Interviewer: What surface of the target does the binder cover?

Designer: A mostly helical face of a DUF982 domain-containing protein from Mesorhizobium, with hydrophobic side chains bordered by charged ones. Our 70-residue minibinder lays two helices across it. Every structure and outcome here is a computed prediction, and none is an assay measurement.

Interviewer: The target sequence is: MPHRWFNPPVYVKTERPGLRLGVNRVDAAAEELLKWSNRGPKWRLAAEACLSAMDGKMPGNDFRLLFEAAADEEEMLLPD

The starting binder, our first incumbent, is: MSEEKRRKIKAAKEAIRLFEKAYENGASADELVELAFLVSKYAKPMVGESPEVARRYEEALKKAPEKLRQ

Each variant is compared with the incumbent, the best design so far. What does binder mutation Y42V do?

Designer: Y42, on helix 2, rests against target L51, S52 and D55. With valine, computed binding goes down. No reliable pose emerges, but valine is probably too short to cover that patch.

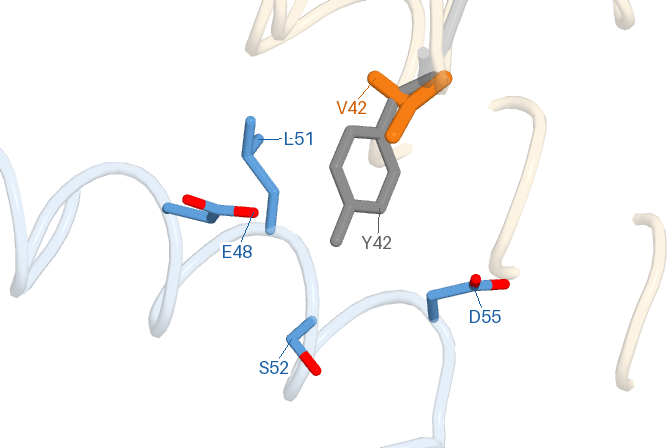
Y42V overlaid on the incumbent's pose near target E48, L51, S52 and D55, with the old side chain gray, the new one orange and target residues blue. Each close-up shows one of several predicted models, with close polar atoms joined by dashes; the text counts only contacts that most of the models share.

Interviewer: And E31D?

Designer: Binder E31, on helix 2, only grazes target N38, R39 and R44. The variant underperforms in silico, and its placement is uncertain. Aspartate keeps the charge but may hold it too far from those arginines.

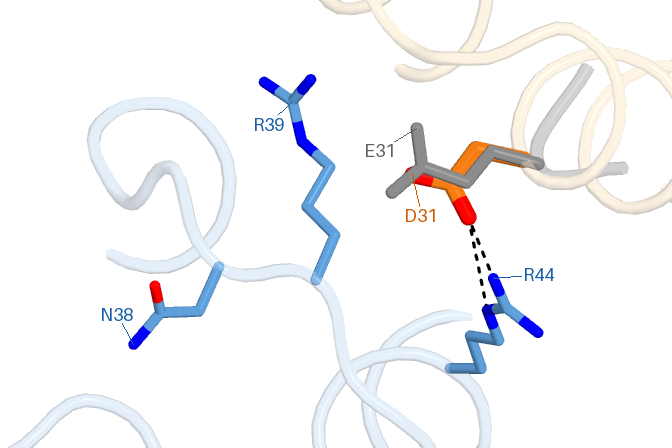
E31D with target N38, R39 and R44.

Interviewer: What about E34A?

Designer: Binder E34, also on helix 2, lies against target R44 and forms a salt bridge with it. Alanine is expected to hurt badly. There is no dependable pose, but losing both charge and reach is the likely cause.

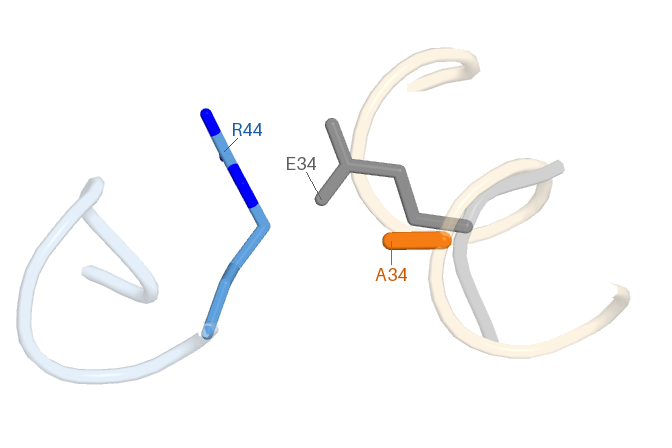
E34A overlaid on the incumbent's pose, with target R44.

Interviewer: How does K13F fare?

Designer: Binder K13, on helix 1, has no consistent contact with the target. Computed binding drops sharply, and the complex becomes uncertain. The contacts don't explain this loss.

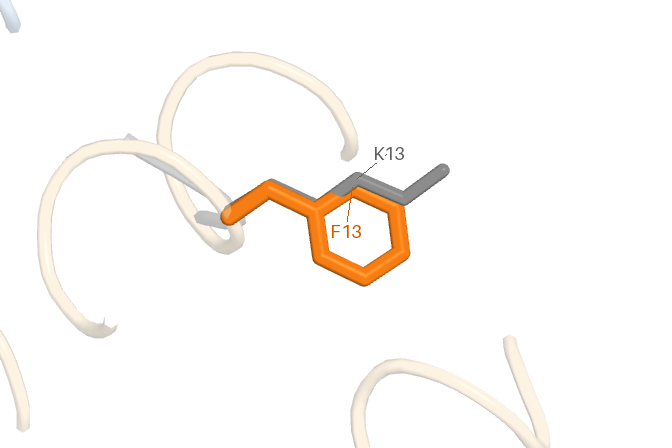
K13F overlaid on the incumbent's pose, with no target residue near enough to draw.

Interviewer: And A15L, on the same helix?

Designer: Binder A15 sits against target L51. Leucine underperforms in silico and yields no trustworthy pose. The space there may only fit a small side chain.

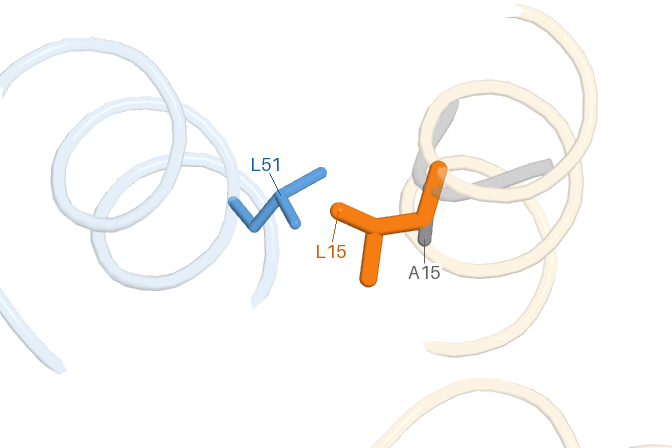
A15L overlaid on the incumbent's pose, with target L51.

Interviewer: What happens with R17Y?

Designer: Binder R17, on helix 1, makes a salt bridge with target E31. Computed binding falls a long way. The binder can't be placed reliably, plausibly because tyrosine has no positive charge to offer that glutamate.

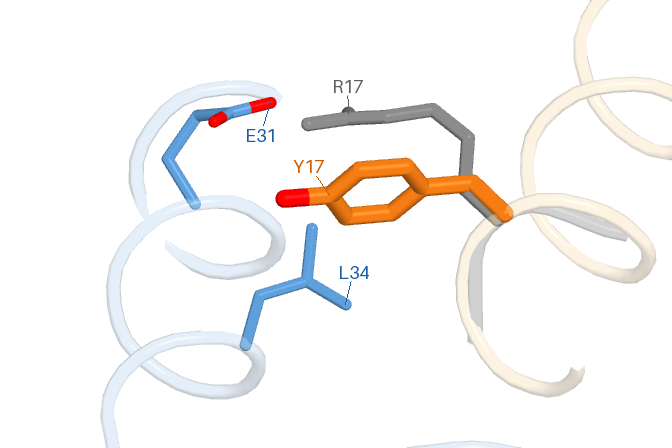
R17Y overlaid on the incumbent's pose, with target E31 and L34.

Interviewer: K8E reverses a charge. What surrounds it?

Designer: Binder K8, on helix 1, pairs with target D55 but is also near the like charge of target K57. The reversal is expected to hurt greatly. With the pose uncertain, I can only infer that repelling D55 costs more than attracting K57 could repay.

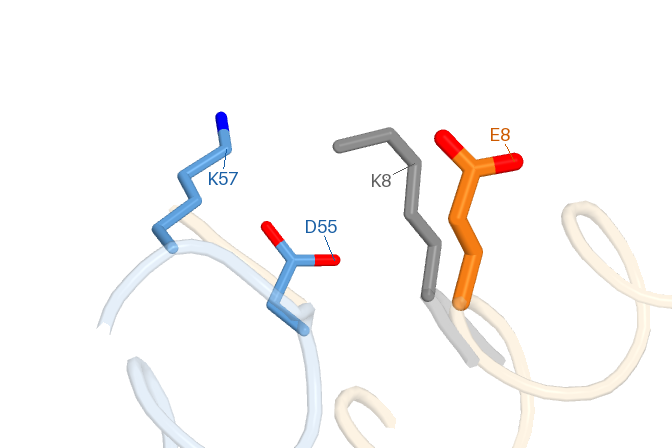
K8E with target D55 and K57.

Interviewer: How about N25H?

Designer: Binder N25, on helix 1, just brushes target R39. Computed binding stays about level. Histidine brushes R39 too, apparently trading one faint contact for another, so the incumbent stays.

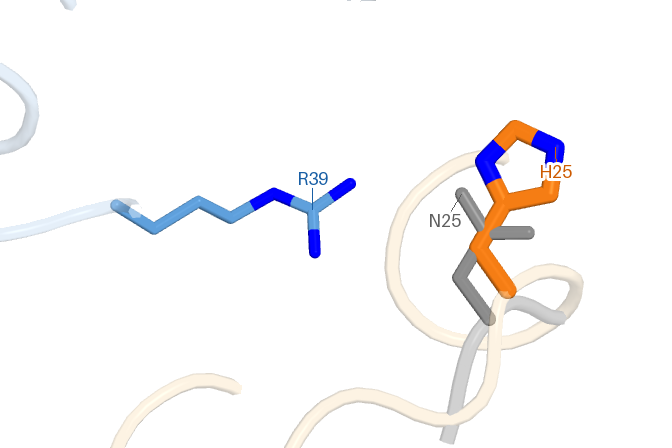
N25H with target R39.

Interviewer: And L35M?

Designer: Binder L35, on helix 2, leans on target W43. The variant performs about the same in silico. Methionine keeps that contact, suggesting either hydrophobic side chain can cover the ring. We retain leucine.

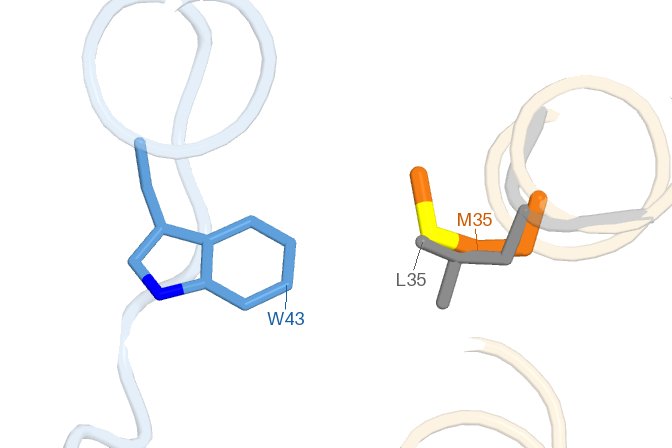
L35M with target W43.

Interviewer: What does E34Q do?

Designer: It replaces the glutamate paired with target R44 by a neutral residue of similar size. Computed binding goes down steeply. No pose is dependable, but the comparison suggests that shape can't substitute for charge here.

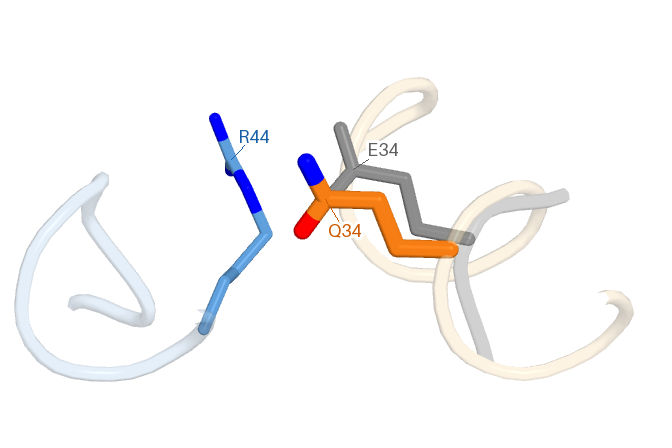
E34Q overlaid on the incumbent's pose, with target R44.

Interviewer: And A11R?

Designer: Binder A11, on helix 1, is in contact with target D55. Arginine underperforms by a wide margin in silico, leaving the pose unresolved. Its charge complements aspartate, but its bulk probably crowds a close approach.

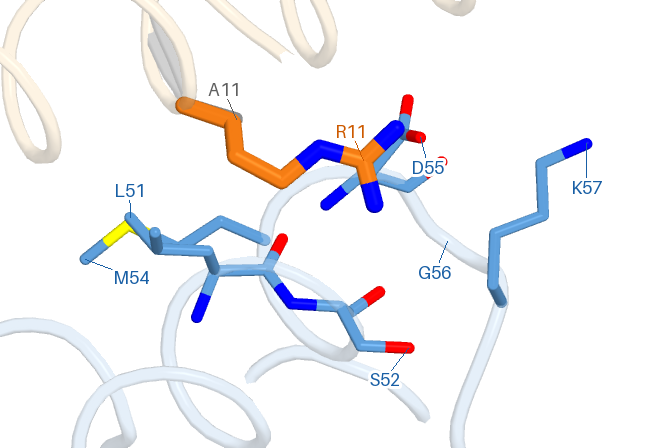
A11R overlaid on the incumbent's pose, with target L51, S52, M54, D55, G56 and K57.

Interviewer: What about Y42W?

Designer: This enlarges the binder ring lying over target L51, S52 and D55. It is expected to hurt, and gives no reliable pose. Since smaller and larger replacements both lose, the patch may suit tyrosine's particular shape or its hydroxyl.

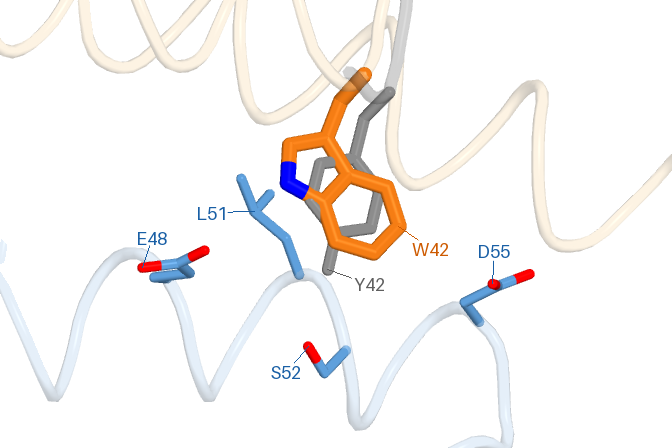
Y42W with target E48, L51, S52 and D55.

Interviewer: How does E34N compare?

Designer: It puts a shorter, neutral amide in place of target R44's salt-bridge partner. Computed binding goes down, and placement is again uncertain. The missing charge is the likely reason, though the contacts don't explain why asparagine costs less than glutamine.

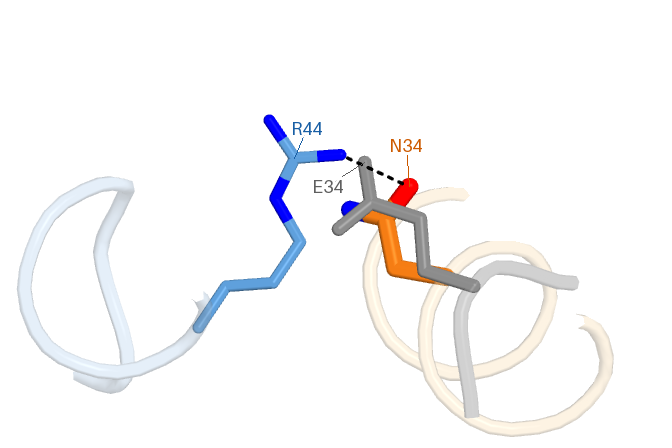
E34N with target R44.

Interviewer: And R17L?

Designer: Leucine replaces the binder arginine that pairs with target E31. The variant underperforms in silico, though less severely than tyrosine, and lacks a convincing pose. Both results point to the lost salt bridge.

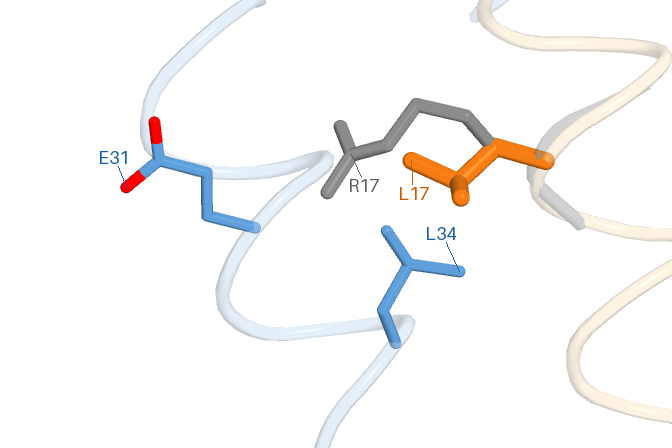
R17L with target E31 and L34.

Interviewer: What happens with L18M?

Designer: Binder L18, on helix 1, nestles against target L34, W43 and L51. Computed binding goes up substantially. Methionine keeps L34 and L51, gives up W43, and reaches A47 and C50. Its flexible, unbranched chain probably settles into this hydrophobic hollow better than leucine does. This variant becomes the incumbent.

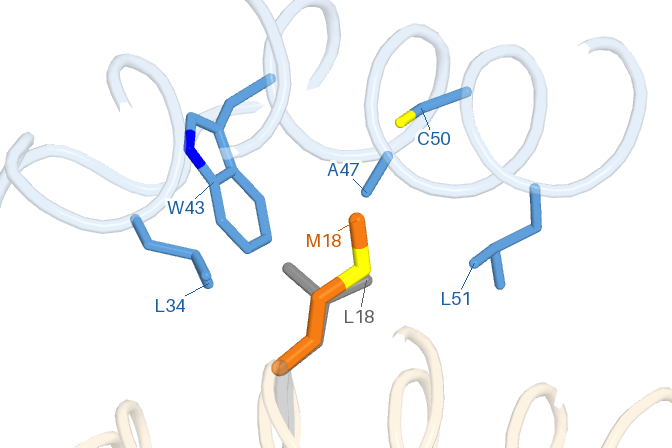
L18M with target L34, W43, A47, C50 and L51.

Interviewer: With M18 in place, what does E34F do?

Designer: Binder E34 still lies along target R44 and pairs with it. Phenylalanine is expected to hurt a great deal, and no firm pose appears. Aromatic rings can stack on arginine, but here that seems a poor substitute for a salt bridge.

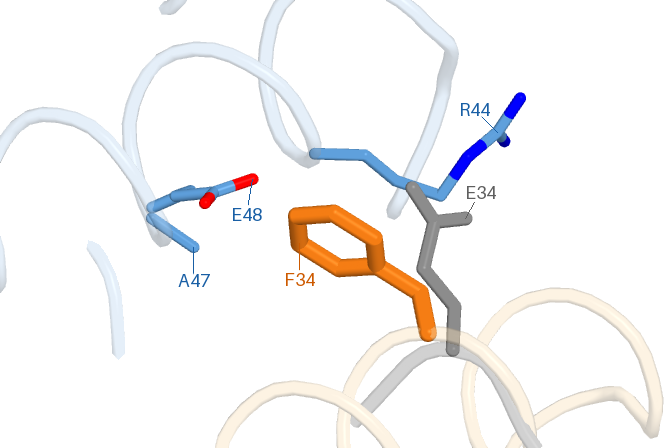
E34F overlaid on the incumbent's pose, with target R44, A47 and E48.

Interviewer: And E34V?

Designer: Valine takes over the same position opposite target R44. It heavily underperforms in silico, with the complex unresolved. It lacks the charge, and its lower helix propensity may add to the cost.

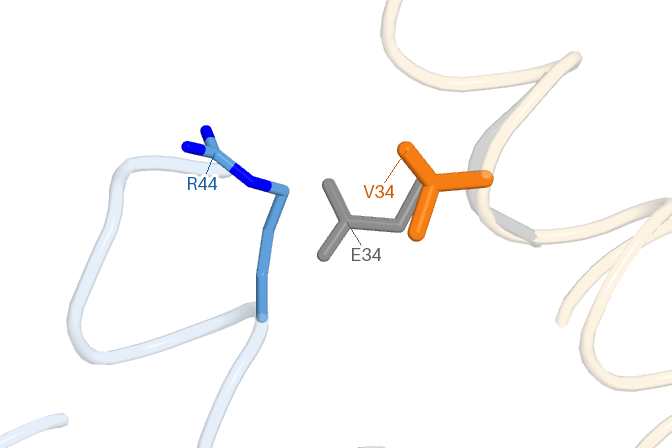
E34V overlaid on the incumbent's pose, with target R44.

Interviewer: How about N25D?

Designer: Binder N25 still makes only glancing contact with target R39. With aspartate, computed binding rises sharply. D25 lies against R39 and forms a salt bridge. Binder K21 now sits near R39 as well, a like-charge pairing that the gain seems to outweigh. Aspartate is nearly asparagine's shape, and histidine makes no real difference, so the negative charge is probably responsible. The incumbent is now L18M+N25D.

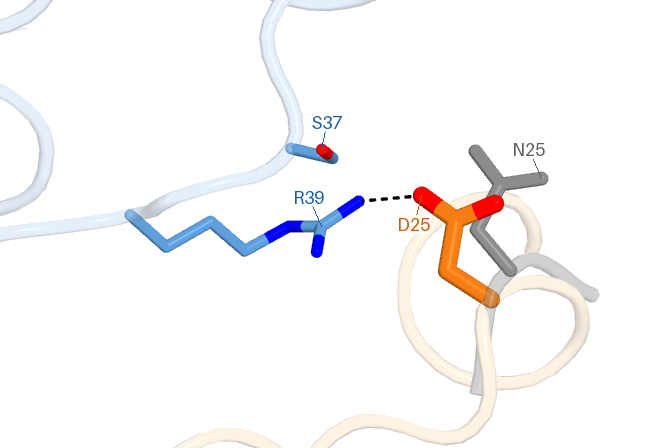
N25D with target S37 and R39.

Interviewer: What does E34F do on that background?

Designer: Once more it removes the binder's E34 salt bridge to target R44. Computed binding goes far down, without a reliable pose. The new pairing with target R39 apparently can't make up for that loss.

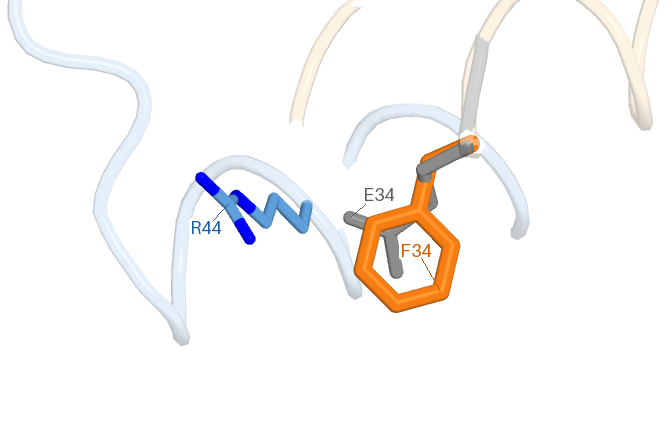
E34F overlaid on the L18M+N25D incumbent's pose, with target R44.

Interviewer: Which design comes out best overall?

Designer: L18M+N25D, which far outperforms the start in silico and has a confidently predicted interface.

Its sequence is: MSEEKRRKIKAAKEAIRMFEKAYEDGASADELVELAFLVSKYAKPMVGESPEVARRYEEALKKAPEKLRQ

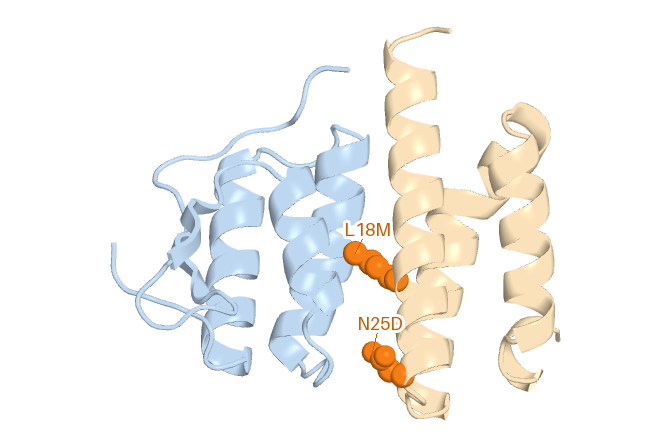
The whole final complex, with the target pale blue, the binder pale orange and the changed side chains, M18 and D25, as orange spheres.

Interviewer: So what does this target want from a binder?

Designer: The predictions favor a closely fitted hydrophobic center surrounded by complementary charges. In the center, they prefer methionine at binder position 18, against target L34, A47, C50 and L51. Binder Y42 covers target L51, S52 and D55, while leucine or methionine at binder position 35 serves for target W43. Binder E14 and L38 also touch target L51, though neither is varied here.

Around that center, they favor acidic binder residues facing the target's arginines: D25 for R39, and E34 for R44, which binder E31 also bridges in the final model. Basic binder residues should face the target's acids, with K8 at D55 and R17 at E31. The model also pairs binder K10 with target D27 and binder K41 with target E48.

On the binder, the predictions argue against neutralizing E34 or R17, reversing K8, shortening E31, swapping Y42 for valine or tryptophan, and adding bulk at A11 or A15. They also disfavor phenylalanine at position 13, so even a position without steady target contact may not be free to change.